Researcher: The target is a quercetin dioxygenase-like cupin family protein from Bacteroidota.

Target sequence: MNQVFNQFSDIQTKEIAPGFFSKIIHTENNTINFIEVKAGCVSDMHQHINHQCAFVIEGTFELTVDGVTQLLDKGNYAVIPPNVIHGGRAITDCKLIDIFNPVRQDFKLL

Starting minibinder: MREELVREADQYYTYFLYKASEAEQRGEDGEKTEFYAKKAAMLYRLFIAGKPEEMTEEDRRLFEEMRREYERLKREE

A model of the two together, with the target as the first chain:
């Protein structure tokens, strides 16, 4: 049974990569990943079929998409098309939100 | 050798993640979605969240299983 009203504090935190601490929700069509990451931690280059929006809520995150690198701060976001290689590094402690369409099926099993 | 291994793993990872999404979209049996999602998740842990140069013997066996499964499944297409 799908709950309409939920508490964020009830979502289990998982370390999905070294230094990346995530709370993840899935809808029928989307995965939303709320990330707290420690300064200096790296998200290695990878790709997936999922279209992705990556938002910086707090801090500075260095993001590389298709070989182009930008520093993203609070209020900035990136739109990463399907099958485009991307990765990054937290310059400071960061809070990020990644939004995926379709659902990240691998994340359901992490 | 490390670079080649990572590229190989990326090929399998993207394929399995795609197949999981395809099975889900088609409304297929949830077992098929989970079958592919498990393989994608395993590769994520080994190569995206992990360090391939530090793979254990068990990790290597799991990777070789993924290689065999990939090759088998591709031939069936």
């Amino acid at each position: 049974m799908n709950q309409v009203f939920n508490q964020f504090s009830d979502i289990q935190t998982k370390e999905i990569a070294p230094g990346f601490f995530s709370k993840i929700i899935h809808t029928e069509n989307n995965t939303i990943n709320f990330i707290e990451v420690k300064a200096g931690c790296v998200s290695d280059m990878h790709q997936h079929i999922n279209h992705q929006c990556a938002f910086v809520i707090e801090g500075t995150f260095e993001l590389t998409v298709d070989g182009v690198t930008q520093l993203l701060d609070k209020g900035n976001y990136a739109v990463i098309p399907p099958n485009v290689i991307h990765g990054g590094r937290a310059i400071t402690d960061c809070k990020l939100i990644d939004i995926f369409n379709p659902v990240r099926q691998d994340f359901k099993l992490l | 050798m490390r670079e080649e291994l990572v590229r190989e793993a990326d090929q399998y990872y993207t394929y399995f993640l795609y197949k999981a999404s395809e099975a889900e979209q088609r409304g297929e049996d949830g077992e098929k979605t989970e079958f592919y999602a498990k393989k994608a998740a395993m590769l994520y842990r080994l190569f995206i969240a992990g360090k391939p140069e530090e793979m254990t013997e068990e990790d290597r066996r799991l990777f070789e299983e993924m290689r065999r499964e990939y090759e088998r499944l591709k031939r069936e297409e």

Modeller: All structures and binding outcomes here are computed predictions, not measurements.

Researcher: In the binder's first helix, D10 hydrogen-bonds to the target's Q47. How would binding shift with D10->Q?

Modeller: It would probably strengthen. Q10 lies against the target's H46 and Q47 and hydrogen-bonds to Q47's backbone, although binder T14 loosens from Q47. The longer, neutral amide may suit this loop better. This becomes the current lead.

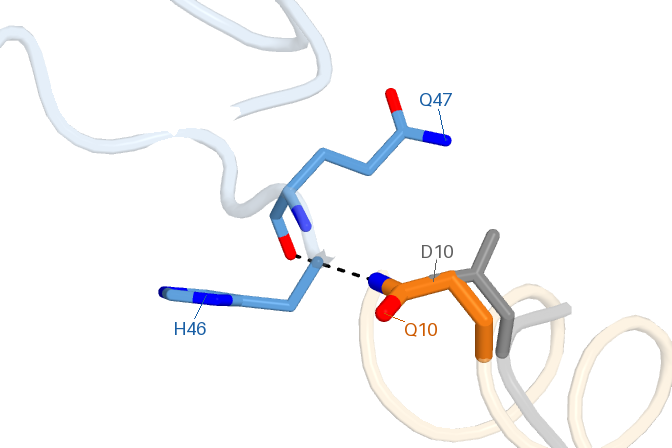
D10->Q beside target H46 and Q47, with the old side chain gray, the new orange and target residues blue. Only one of the repeated predictions is pictured each time, with dashes for its possible hydrogen bonds; the description keeps to bonds found in a majority of the models.

Researcher: S21 grazes the target's I49, P102, V103 and Q105. What's the likely effect of S21->K?

Modeller: Likely a large loss in binding. No reliable bound arrangement emerges, perhaps because lysine is too long for this space.

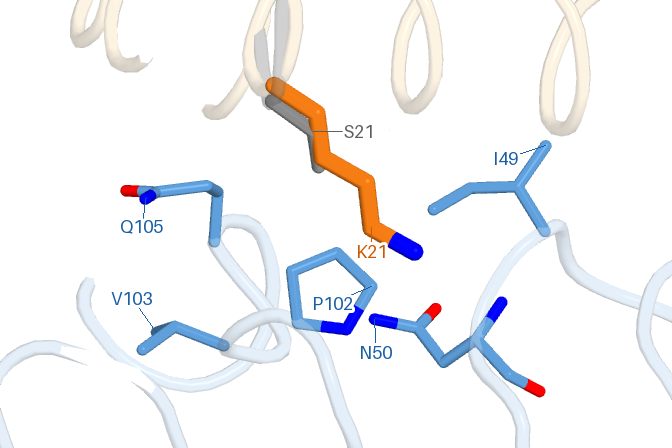
S21->K overlaid on the lead's pose, near target I49, P102, V103 and Q105.

Researcher: R26 makes no lasting target contact. What consequence does R26->A have?

Modeller: Essentially none for predicted binding. Alanine also stays clear of the target, and the current lead keeps arginine.

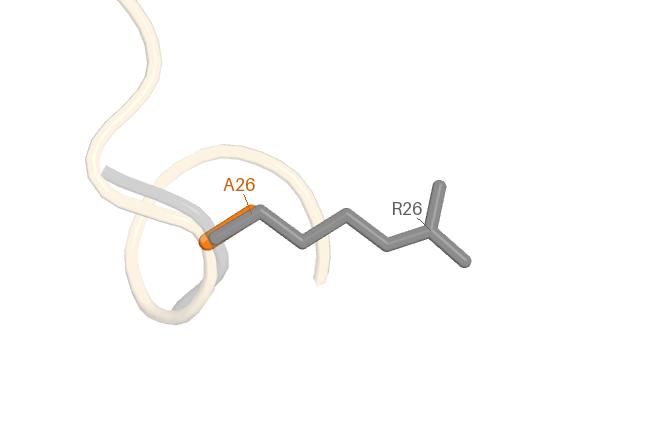
R26->A, with no target residue close enough to draw.

Researcher: S21 and T33 brush the target's Q105, while Y44 hydrogen-bonds to its I16 backbone and rests against F107 and L110. How would binding shift with S21->E, T33->Y and Y44->W?

Modeller: It would likely weaken sharply, with no dependable docking. Crowding at position 21 is again plausible, but the edits cannot be separated.

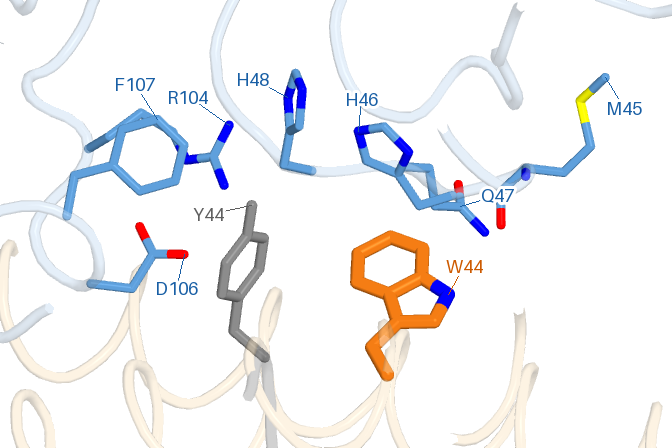
Y44->W overlaid on the lead's pose, near target H46, D106 and F107.

Researcher: Y44 and R45 both meet the target's L110, and G50 skims its D44. What's the likely effect of Y44->S, R45->L and G50->R?

Modeller: Likely a large loss, leaving the binder's placement uncertain. Removing the aromatic ring may contribute, though all three edits are suspects.

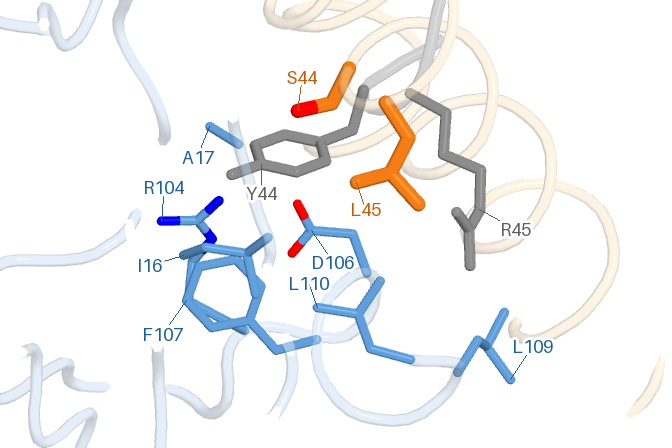
Y44->S and R45->L near target I16, F107, L109 and L110.

Researcher: T14 lightly touches the target's Q47, I49 and N83, Q25 grazes its P102, and A41 sits against its D106. What consequence do T14->F, Q25->Y and A41->H have?

Modeller: Predicted binding becomes much weaker, with no convincing complex. All three add bulk, which might hold the helices off the target.

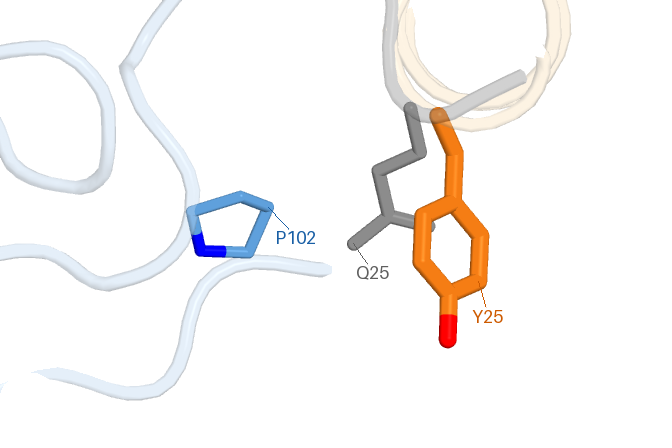
Q25->Y overlaid on the lead's pose, near target P102.

Researcher: Q10 engages the target's H46 and Q47, T33 brushes its Q105, and Q11 has no stable contact. How would binding shift with Q10->N, Q11->L and T33->V?

Modeller: It would likely weaken. N10 still touches H46 but bonds to the target's M45 backbone instead of Q47's, while L11 and V33 add no contacts. Binder R2 gains a salt bridge to target D44 and T14 regains Q47, but Y44 loses its bond to I16. The shorter amide may shift the binder's seating.

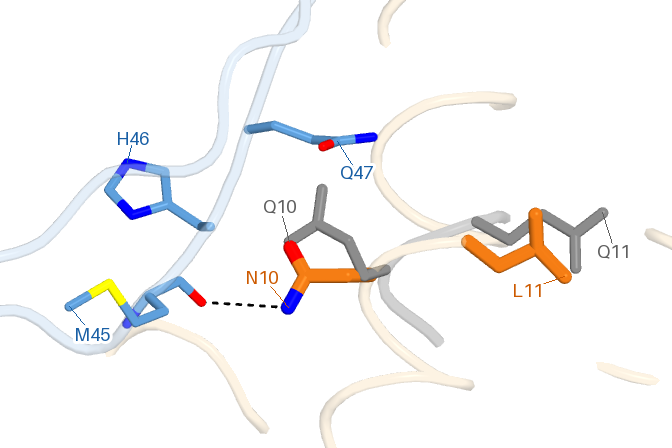
Q10->N and Q11->L near target M45, H46 and Q47.

Researcher: Y44 links the target's I16, F107 and L110. What's the likely effect of Y44->V alone?

Modeller: Likely a large loss, with no settled placement. Valine is hydrophobic but lacks the reach and hydrogen-bond donor this site appears to need.

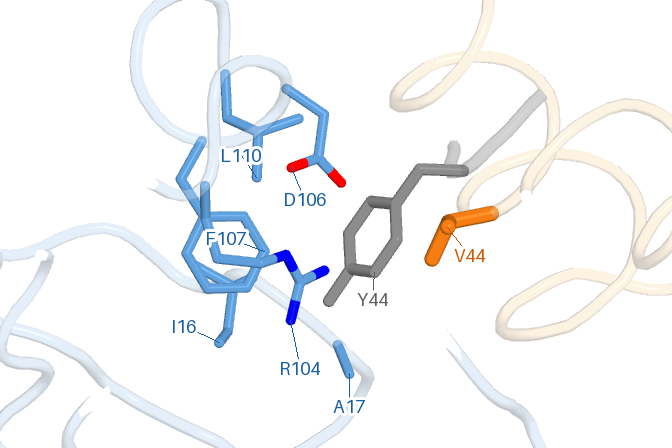
Y44->V overlaid on the lead's pose, near target I16, F107 and L110.

Researcher: G50, in the loop after the binder's second helix, just reaches the target's D44. What consequence does G50->N have?

Modeller: Predicted binding becomes stronger. The asparagine rests against the target's P18, possibly extending the edge of the interface. This becomes the current lead.

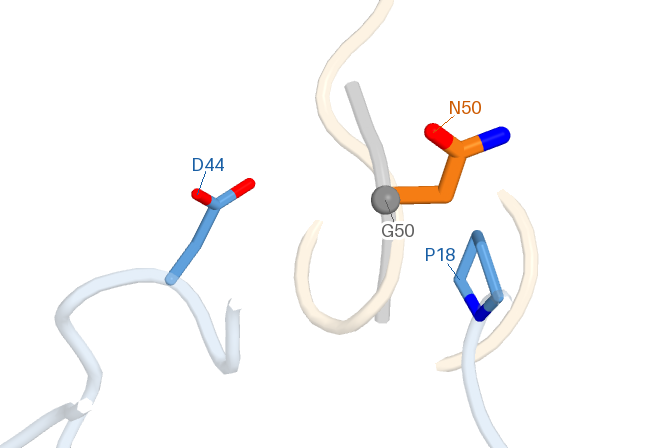
G50->N near target P18 and D44.

Researcher: L17 lies against the target's H48, Q105 and D106, and A37 against Q105. R45 bonds to the target's L109 backbone and touches L110. How would binding shift with L17->Q, A37->V and R45->V?

Modeller: It would likely weaken greatly, and no trustworthy complex emerges. Polarity at 17, branching at 37 or lost hydrogen bonding at 45 could each contribute.

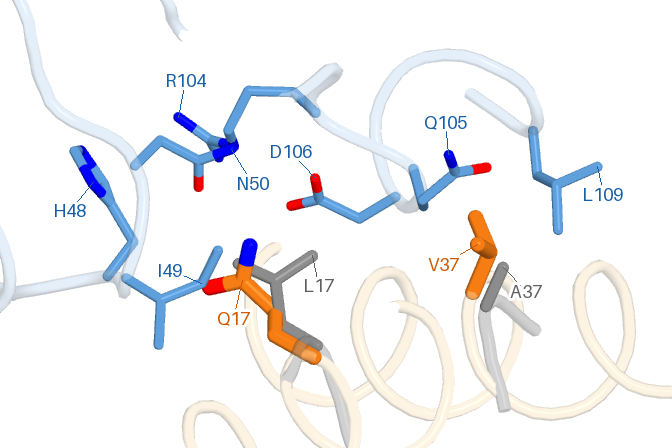
L17->Q and A37->V overlaid on the lead's pose, near target H48, Q105 and D106.

Researcher: Y18 touches the target's I49, Y44 holds its I16, F107 and L110, and R26 remains free. What's the likely effect of Y18->Q, R26->A and Y44->W?

Modeller: Likely a gain in binding. Q18 retains I49, A26 stays clear, and W44 keeps tyrosine's contacts while adding the target's H46. Tryptophan's broader ring, which can still donate a hydrogen bond, is a plausible cause, though its share isn't isolated. All three edits enter the current lead.

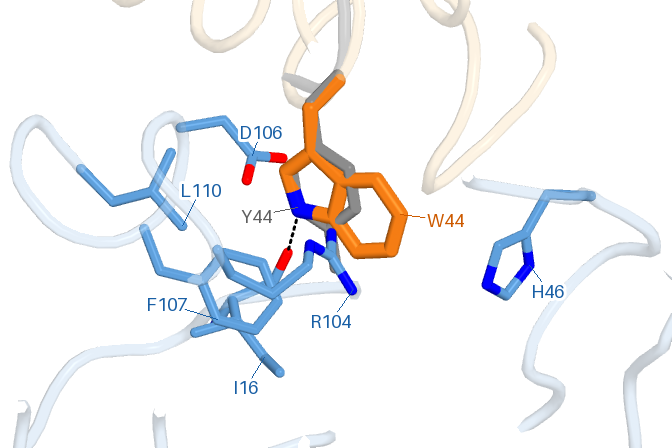
Y44->W near target I16, H46, F107 and L110.

Researcher: T14 and S21 both skim the target's I49, while W44 spans its I16, H46, F107 and L110. What consequence do T14->F, S21->V and W44->Q have?

Modeller: Predicted binding becomes far weaker, without a reliable pose. Glutamine can donate a hydrogen bond but probably cannot replace the ring's packing. Added bulk at 14 and 21 may also hurt.

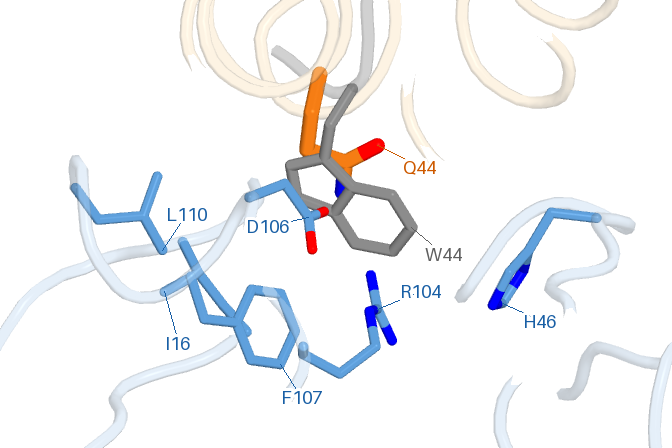
W44->Q near target I16, H46, F107 and L110.

Researcher: A49, in the binder's loop, sits against the target's A17. How would binding shift with A49->Y?

Modeller: It would likely weaken sharply. Tyrosine reaches both A17 and P18, but binder N50 loses P18, L17 loses target I49, and K51 loses its bond to the target's M45 backbone. The ring seems to gain its contact by displacing others.

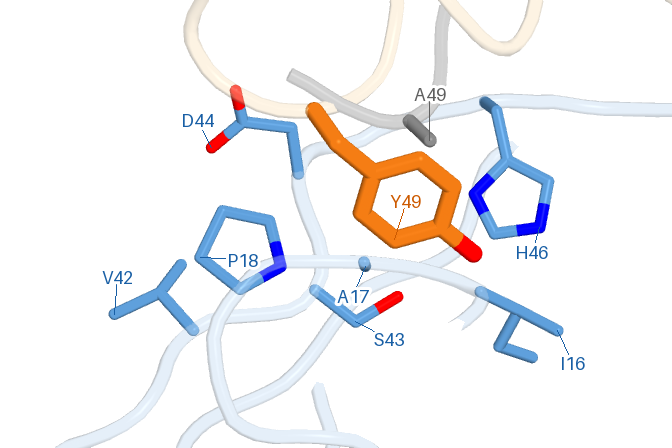
A49->Y near target I16, A17, P18 and D44.

Researcher: A37, in the second helix, nestles against the target's Q105 and L109. What's the likely effect of A37->F?

Modeller: Likely a large loss, with no credible docking. The binder and target helices probably approach too closely here to admit a phenyl ring.

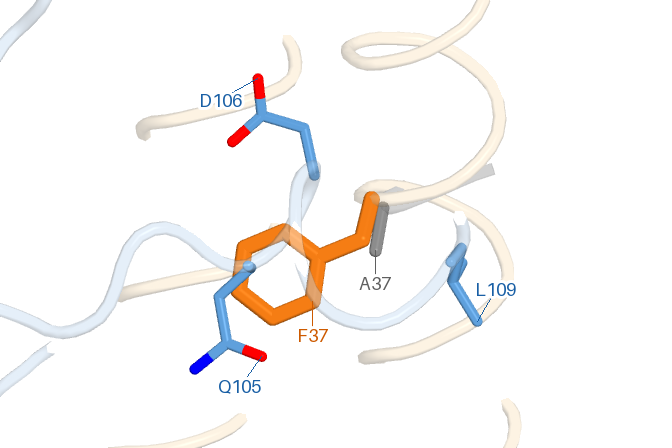
A37->F overlaid on the lead's pose, near target Q105, D106 and L109.

Researcher: Y13 hydrogen-bonds to the target's R104 and D106, Q25 grazes its P102, and K38 leans on its L109. What consequence do Y13->T, Q25->W and K38->Y have?

Modeller: Expected binding becomes much weaker, and the pose is unresolved. Threonine is probably too short to preserve tyrosine's bonds, though either new ring could also interfere.

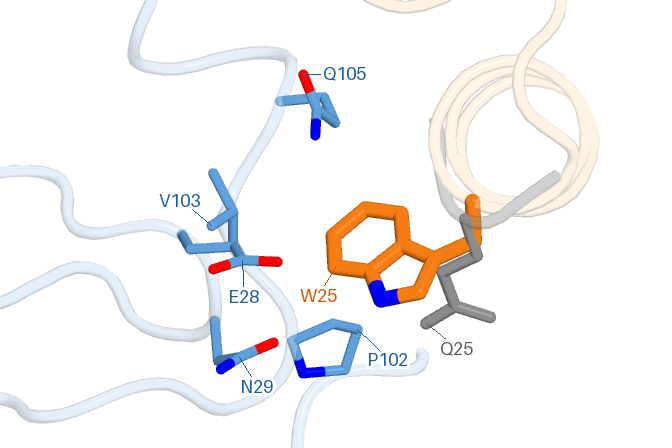
Q25->W overlaid on the lead's pose, near target P102, V103 and Q105.

Researcher: The binder's N50 rests on the target's P18. How would binding shift with the reversal N50->G?

Modeller: It would probably not shift. Glycine only brushes P18, so asparagine's earlier advantage may depend on the surrounding sequence; the contacts don't explain why. The current lead keeps N50.

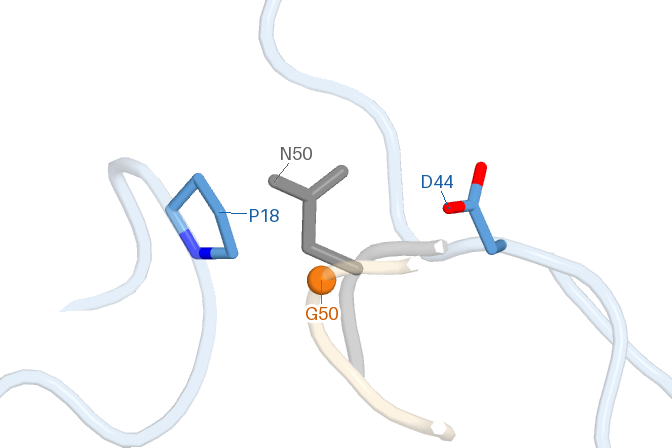
N50->G near target P18 and D44.

Researcher: A20, in the first helix, sits against the target's Q105. What's the likely effect of A20->L?

Modeller: Likely a large loss, with no well-defined complex. As at position 37, the space beside Q105 seems to suit a methyl group much better than a bulky side chain.

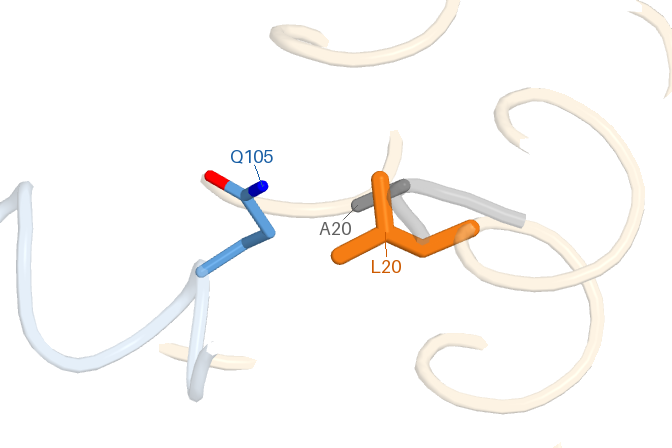
A20->L beside target Q105.

Researcher: Q10 bonds to the target's Q47 backbone, L17 contacts its H48, I49, Q105 and D106, and binder N50 meets its P18. What consequence do Q10->S, L17->A and N50->G have?

Modeller: Predicted binding becomes far weaker. S10 and A17 only graze the target's Q47 and I49 respectively, G50 has no lasting contact, and binder K51 loses its bond to M45. Since N50->G alone changes little, shortening 10, 17 or both is the likelier cause.

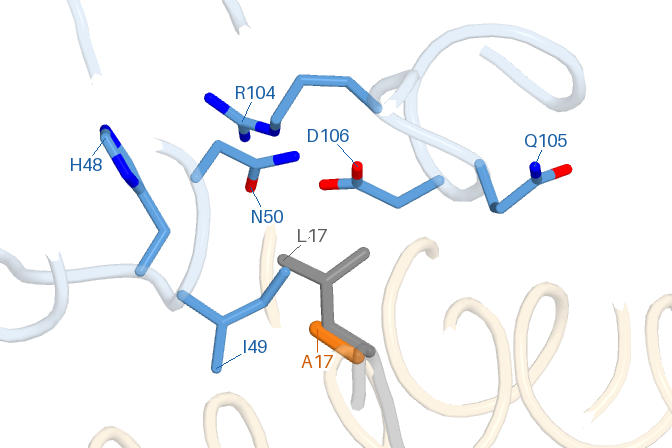
L17->A near target H48, I49, Q105 and D106.

Researcher: Which design is best overall?

Modeller: The one carrying D10->Q, Y18->Q, R26->A, Y44->W and G50->N. Its predicted binding is far better than the starting design's, with a confidently modelled interface.

Final sequence: MREELVREAQQYYTYFLQKASEAEQAGEDGEKTEFYAKKAAMLWRLFIANKPEEMTEEDRRLFEEMRREYERLKREE

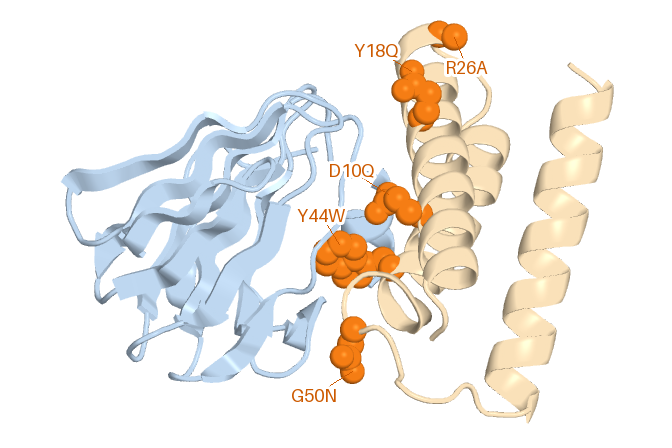
The final complex, with the target pale blue, the binder pale orange and side chains that differ from the start as orange spheres.

Researcher: What does this target want from a binder?

Modeller: The predictions favor a large aromatic hydrogen-bond donor at binder position 44, tryptophan or tyrosine, reaching the target's I16 backbone and lying against F107 and L110. They also favor glutamine at 10, long enough to bond to the target's Q47 backbone.

Y13, bonding to the target's R104 and D106, and hydrophobic L17, bridging its H48 loop and Q105 helix, look worth keeping, although that evidence comes from combined edits. Asparagine at binder position 50 helps in one setting and appears dispensable in another.

Where the surfaces approach closely, the predictions favor small residues: alanine at binder positions 20, 37 and 49, and serine at 21. They argue against adding bulk there, removing the ring at 44, or gaining one local contact at the expense of the surrounding fit.